The target is the bacterial RNA polymerase sigma factor SigM.

Target sequence: MTNEELQIKLAALSNGDKTAFEEIYKHLNKPMYTIILRITQDKALSEDILQEVFIKLYKSPPKPPIRKPRAYIFQIVRNLAIDSVRKRPQFADLKSIEDIVYLPTDDFSQKMDIDHAMKTLPLQECQIVSLRINGQLKFREIAGMMDIPLGTVLWKYQKAVGRLRSILSGGAI

Starting minibinder sequence: SRFSRAKLARALAEMKELARSDEFKEFFENFDEYDQRSFFREFLDYYDDDDDDDVDDDDLDEPYDAFMEYLA

Here is the predicted structure of the unmutated complex.
Amino acid sequence: MTNEELQIKLAALSNGDKTAFEEIYKHLNKPMYTIILRITQDKALSEDILQEVFIKLYKSPPKPPIRKPRAYIFQIVRNLAIDSVRKRPQFADLKSIEDIVYLPTDDFSQKMDIDHAMKTLPLQECQIVSLRINGQLKFREIAGMMDIPLGTVLWKYQKAVGRLRSILSGGAI
Amino acid sequence: SRFSRAKLARALAEMKELARSDEFKEFFENFDEYDQRSFFREFLDYYDDDDDDDVDDDDLDEPYDAFMEYLA
């Protein structure tokens, strides 16, 4: 689904056309779930958040014109997922959850699949990679969404991809 | 192109701002010169991705040299 097609479907949803809702779900549910799961690492919670995203789109559709339809949707996705992690008691003492690493390891000699490799990244870097690859967002859109400088997004993306290549045996990415 | 030069100047400015960070300096200084140049080229390639204009020509030596001079 192109940005142009998505813009049309979001506008149709805003005008009460519920068939546009099914088209959005069909094309975006998998990349949304992937990003949510990488942020939360909780399958049941991720399913609930995915449902909440679509409830939000249905009840409060954006007013046309929608200049950046993918960025609009994935900002909702990220915000709901990040909010859910921030509420966890084990992270209550952190200034920022962006530095969380779900699978801290120094051992990169063992083969990992992509899902395990992503867990070795700080959450900030995991989000940048996932929003770029699965969300198909521009780096400037990611920078605005996460409220960090564009240069930082580019640096952290290059750092994360370099680490993923090393883990996945040099260039699988 | 005049557009390509403006993009290079903006991208260089972004990279100079990164270089004010101790974390970035430690990351970047662990590379040898070949890998530093590769990182710089890749950074500019990703920066260009957002404006839909290609960085034309391989006039990367001048901005790279300027960046390395800024770090010194």
């Amino acid at each position: 689904m192109t940005n142009e097609e998505l813009q049309i479907k979001l506008a149709a949803l805003s005008n009460g056309d519920k068939t546009a809702f099914e088209e959005i779900y069909k094309h975006l549910n998998k990349p949304m779930y992937t990003i949510i799961l990488r942020i939360t690492q909780d399958k049941a919670l991720s399913e609930d958040i995915l449902q909440e995203v679509f409830i939000k789109l249905y009840k409060s559709p954006p007013k046309p014109p929608i200049r950046k339809p993918r960025a609009y949707i994935f900002q909702i996705v990220r915000n709901l997922a990040i909010d859910s992690v921030r509420k966890r008691p084990q992270f209550a003492d952190l200034k920022s959850i962006e530095d969380i690493v779900y699978l801290p390891t120094d051992d990169f000699s063992q083969k990992m699949d992509i899902d395990h490799a992503m867990k070795t990244l700080p959450l900030q870097e995991c989000q940048i990679v996932s929003l770029r690859i699965n969300g198909q967002l521009k780096f400037r859109e990611i920078a605005g969404m996460m409220d960090i400088p564009l240069g930082t997004v580019l640096w952290k993306y290059q750092k994360a991809v370099g680490r993923l290549r090393s883990i996945l045996s040099g260039g699988a990415i | 192109s005049r557009f390509s030069r403006a993009k290079l100047a903006r991208a260089l400015a972004e990279m100079k701002e990164l270089a004010r960070s101790d974390e970035f300096k430690e990351f970047f200084e662990n590379f040898d010169e070949y890998d530093q140049r590769s990182f710089f080229r890749e950074f500019l390639d990703y920066y260009d991705d957002d404006d839909d204009d290609d960085v034309d020509d391989d006039d990367l030596d001048e901005p790279y040299d300027a960046f390395m001079e800024y770090l010194a």

All structures here are models, and computation, not experiment, decides whether a mutation strengthens, weakens or maintains binding.

What happens if the starting binder, our first baseline, changes E to I at position 23, F to K at 24 and Y to L at 46? On the target, E23 forms salt bridges with K156 and K159, both E23 and F24 lie against W155, and Y46 touches F139, Y157 and Q158.

Prediction: The step is very harmful, and the model cannot place the binder reliably. Losing an acid and aromatic rings together may remove too much of its grip.

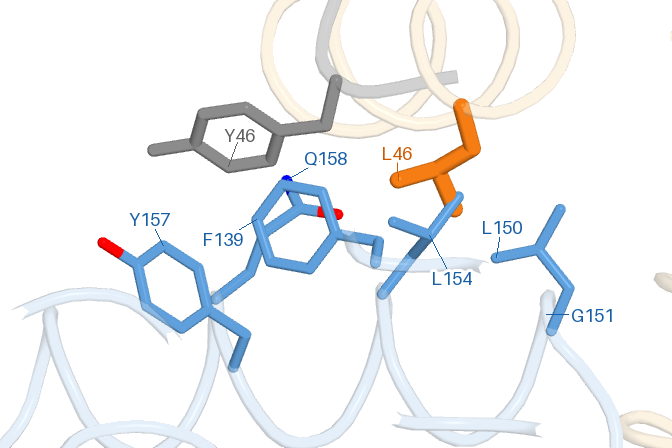
Y to L at position 46, overlaid on the baseline pose near target F139, Y157 and Q158, with the old side chain gray, the new one orange and target residues blue. Each close-up shows one of several predicted models, with close polar atoms joined by dashes; the text follows the consensus of the predictions, so the two can differ.

How does the binder respond to F to M at position 24, D to F at 49 and D to S at 50? F24 rests on target W155. In the loop after the binder's third helix, D49 pairs with target R132 and D50 grazes K138.

Prediction: Affinity falls steeply, with no dependable pose. Removing acids beside a basic patch is a plausible cause, though the lost ring may matter too.

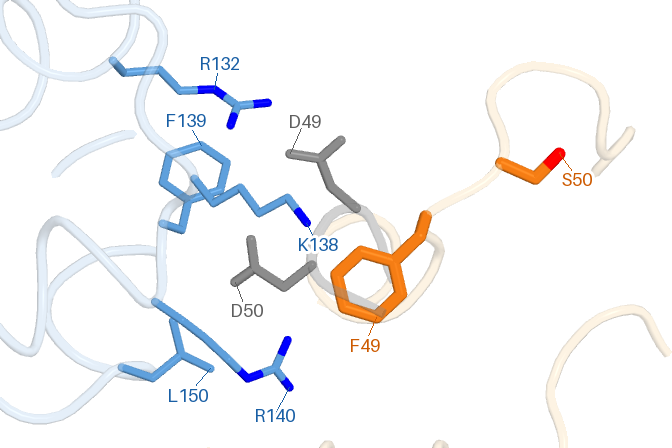
D to F at position 49 and D to S at 50, overlaid on the baseline pose near target R132 and K138.

What about F to W at position 27 with D to E at 49? F27, in the binder's second helix, lies against target W155 and K159, while D49 pairs with R132.

Prediction: The pair is helpful and becomes the baseline. W27 keeps the same partners. E49 retains the salt bridge, touches K138 and hydrogen-bonds to the backbone of F139, although binder F39 and Y46 give up some contact with target Q158. A broader ring, a longer acid or both could explain the gain.

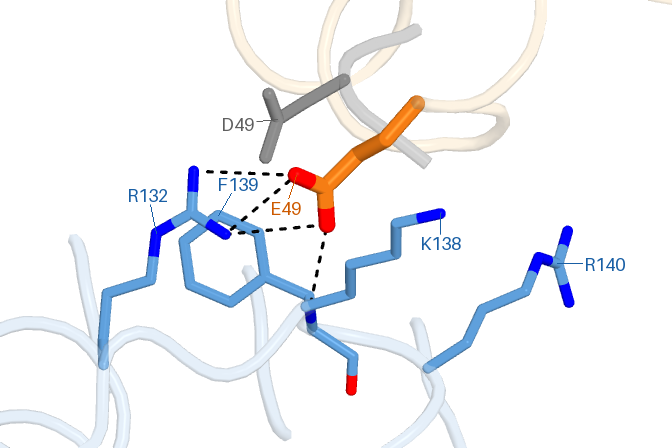
D to E at position 49, with target R132, K138, F139 and R140.

Suppose we change E to M at position 14, E to F at 23 and F to K at 39? E14, in the first helix, hydrogen-bonds to the backbone of target G151. E23 pairs with target K156 and K159, and F39 covers W155 and Q158.

Prediction: Affinity decreases sharply, and the binding pose becomes uncertain. Both acids are gone, and a positive charge replaces a ring, which probably suits this lysine-bearing target helix poorly.

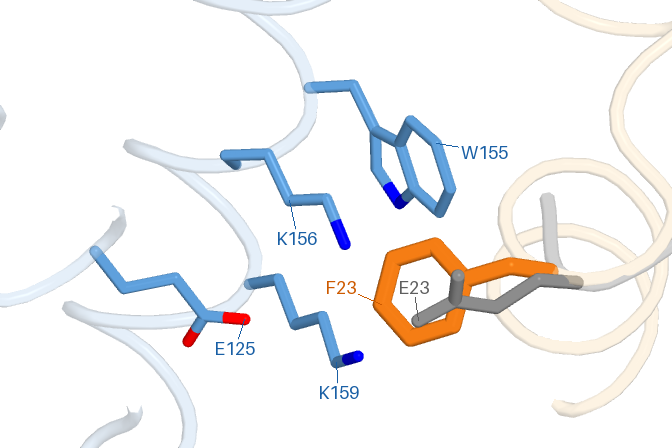
E to F at position 23, overlaid on the baseline pose near target W155, K156 and K159.

What follows from F to L at position 31, L to I at 44 and D to T at 56? None of these binder residues, two in loops and one in the third helix, touches the target consistently.

Prediction: Affinity increases, and all three mutations carry forward. The new residues also make no lasting contact, so the interface does not explain the gain. An effect on the binder's own fold is possible.

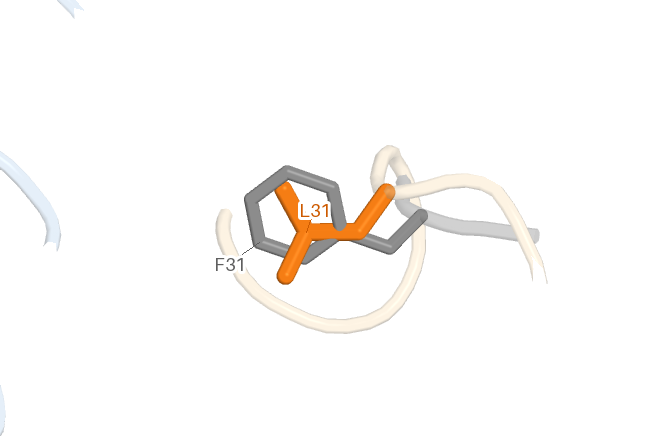
F to L at position 31, with no target residue near enough to show.

How do E to D at positions 14 and 23 and D to E at 48 fare? E14 bonds to target G151, E23 touches W155 and pairs with K156 and K159, and D48 has no regular partner.

Prediction: The step is harmless but brings no gain, so the baseline stays. D14 lets go of G151, D23 keeps only W155, and E48 brushes target R140. The lost polar contacts appear dispensable here, perhaps because the binder's charge is preserved.

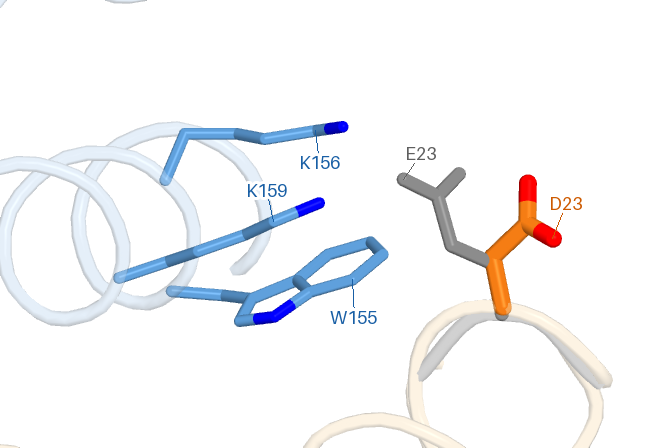
E to D at position 23, with target W155, K156 and K159.

What is the effect of D to E at position 45 and A to Q at 72? Neither residue, one in the third helix and one at the binder's end, has a stable target contact.

Prediction: Affinity is essentially unchanged, and the baseline stands. Neither replacement engages the target, which may be why. Binder E14 adds a hydrogen bond to the backbone of target L150, without evident benefit.

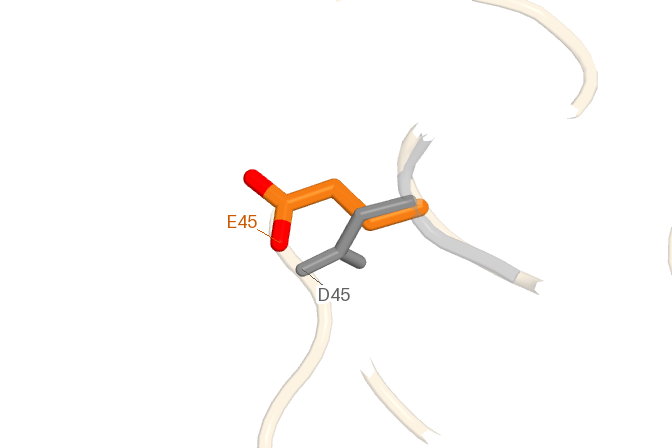
D to E at position 45, with no target residue near enough to show.

What if we make E to Q at position 14, Y to N at 47 and E to L at 49? E14 bonds to target G151. Y47 leans on L150 and makes a backbone hydrogen bond to R140, while E49 engages R132, K138 and F139.

Prediction: The combination is highly harmful. Q14 loses contact, N47 keeps only the backbone bond, and L49 shifts onto R140. Binder D50 also loses the salt bridge it makes with target K138 in the baseline. Since the G151 bond was dispensable earlier, lost charge and lost packing on L150 are likelier causes.

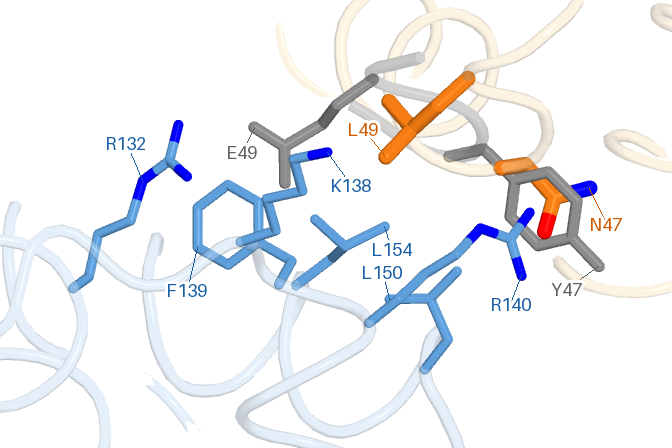
E to L at position 49 and Y to N at 47, with target R132, K138, R140 and L150.

Where do F to T at position 39, F to M at 43 and D to N at 50 lead? From the third helix, F39 covers target W155 and Q158, and F43 covers G151 and L154. D50 pairs with K138.

Prediction: Affinity drops a long way. T39 reaches only Q158, M43 trades G151 for W155, and neutral N50 merely skims K138. Glycine has no side chain, so a flat ring may fit over G151 better than methionine does, but any of these losses could be responsible.

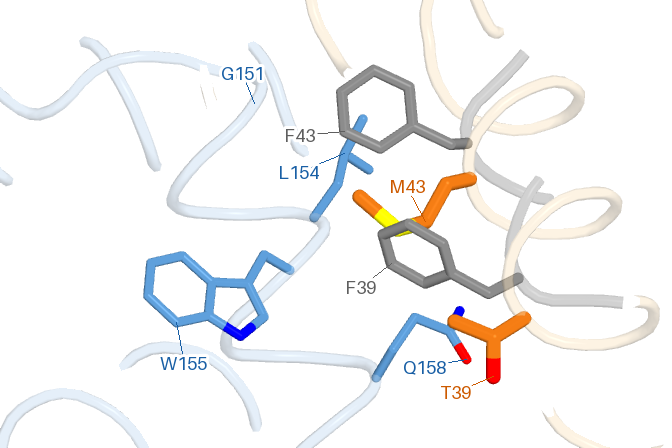
F to M at position 43 and F to T at 39, with target G151, L154, W155 and Q158.

Now consider W to Y at position 27, F to H at 39 and E to F at 49: what results? W27 and F39 both touch target W155, along with K159 and Q158 respectively, and E49 pairs with R132.

Prediction: These mutations are very harmful together. Y27 keeps its partners, but H39 holds only Q158 and F49 disengages. Binder D51 takes over R132, while D50 loses its salt bridge to K138. The rearranged loop and thinner cover on W155 probably outweigh that substitute pairing.

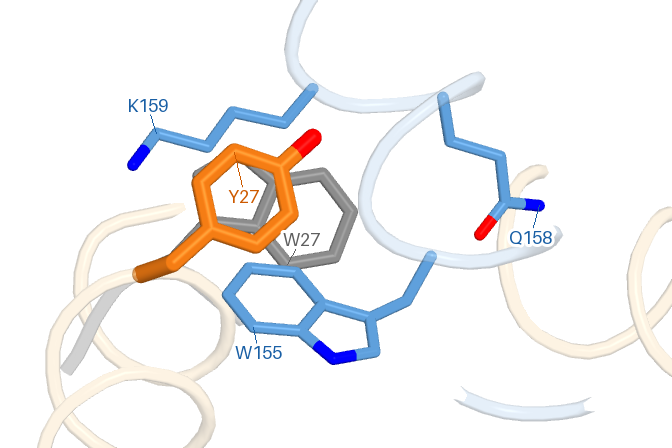
W to Y at position 27, with target W155, Q158 and K159.

How does the design take F to L at position 24, Y to F at 47 and E to Y at 49? F24 touches target W155, Y47 contacts L150 and R140, and E49 binds R132, K138 and F139.

Prediction: There is a large decrease in affinity. L24 and F47 preserve their contacts, whereas Y49 hardly reaches R140 and the D50 salt bridge breaks, suggesting trouble in the loop. Binder E14 and L18 also lose contacts, and E23 sits near the like-charged target E125.

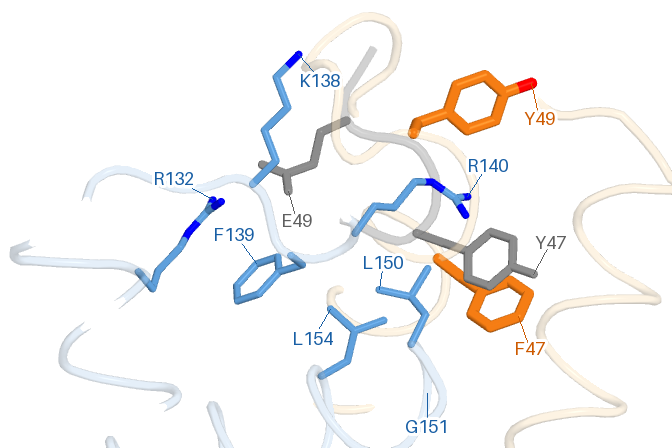
Y to F at position 47 and E to Y at 49, with target R132, K138, R140 and L150.

What comes of W to F at position 27, F to W at 39 and Y to T at 47? W27 lies against target W155 and K159, F39 against W155 and Q158, and Y47 against L150.

Prediction: The step does great harm. W39 keeps its partners and adds a hydrogen bond to Q158, but F27 loses K159 and T47 loses L150, retaining its backbone bond to R140. The extra bond apparently cannot repay the lost packing, or tryptophan may be too bulky at 39.

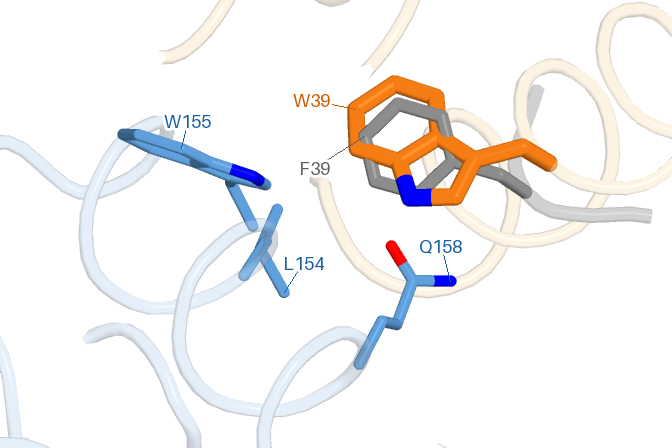
F to W at position 39, with target L154, W155 and Q158.

What do F to Y at position 24 and E to K at 49 do? F24 rests on target W155, and E49 sits by R132 and K138.

Prediction: Affinity decreases greatly. Y24 still touches W155, but K49 has no lasting partner and D50 loses its salt bridge. Repulsion between lysine and the basic patch is the likeliest reason, though the added hydroxyl at 24 is not tested alone.

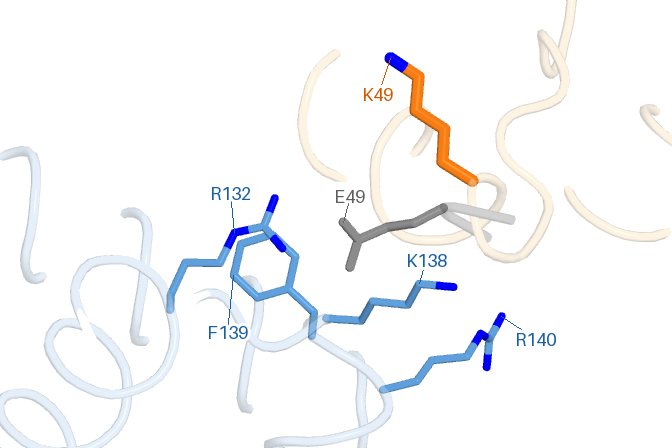
E to K at position 49, with target R132, K138, F139 and R140.

And F to R at position 24 with F to E at 43? These rings cover target W155, and G151 and L154, respectively.

Prediction: The pair is severely harmful, leaving no trustworthy pose. Charged groups are costly to remove from water, so they probably sit badly on this nonpolar surface.

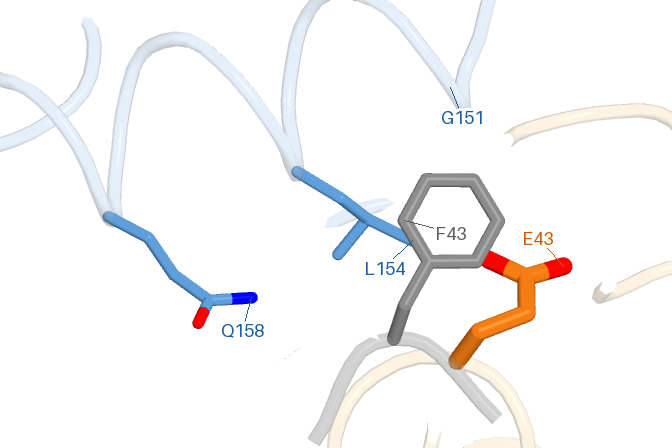
F to E at position 43, overlaid on the baseline pose near target G151, L154 and Q158.

What happens with R to D at position 10, Y to F at 46 and P to A at 63? Y46 now touches target F139 and L154, while R10 and P63, in the first and fourth helices, make no consistent contact.

Prediction: The step is helpful and gives a new baseline. F46 keeps both partners and also reaches Y157, while D10 and A63 stay off the interface. Dropping the hydroxyl may suit this hydrophobic patch, but added negative charge or a helix freed of proline could also contribute.

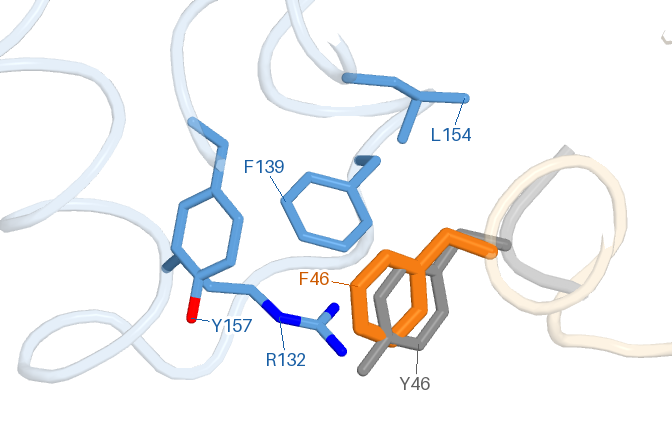
Y to F at position 46, with target F139, L154 and Y157.

How does E to D at both positions 23 and 49 compare? E23 touches target W155 and pairs with K156 and K159, and E49 engages R132, K138 and F139.

Prediction: Affinity decreases, so the baseline is kept. D49 preserves its contacts, while D23 loses its salt bridges and only grazes W155. Shorter reach may be the cost, but D23 was tolerated in an earlier combination, so the cause remains uncertain.

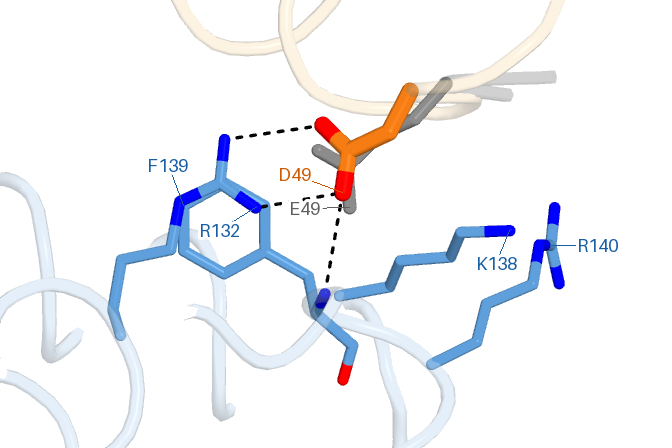
E to D at position 49, with target R132, K138, F139 and R140.

The best design has a confidently modelled interface and much higher predicted affinity than the start. It carries D10, W27, L31, I44, F46, E49, T56 and A63.

Final sequence: SRFSRAKLADALAEMKELARSDEFKEWFENLDEYDQRSFFREFIDFYDEDDDDDVTDDDLDEAYDAFMEYLA

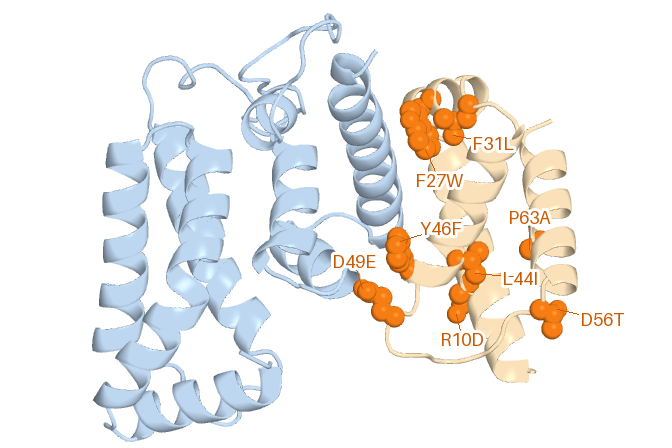
The final complex, with the target pale blue, the binder pale orange and side chains changed from the start as orange spheres.

The predictions favor a hydrophobic, largely aromatic face against the target helix running from L150 to K159. Binder L18, F24, W27 and F39 surround target W155, F43 covers G151 and L154, F46 meets F139, L154 and Y157, and Y47 covers L150 and L154.

They also favor acids at the edges: E49 for target R132, D50 for K138, and E23 for K156 and K159. Keeping glutamate at 23 and 49 is the safer choice, while the bond from binder E14 to target G151 seems less essential.

Because mutations always come in groups, single positions are judged by inference. The patterns to avoid are charged or small polar residues in the aromatic face, and hydrophobic or positive residues at position 49. Every variant with one of these has a much lower predicted affinity.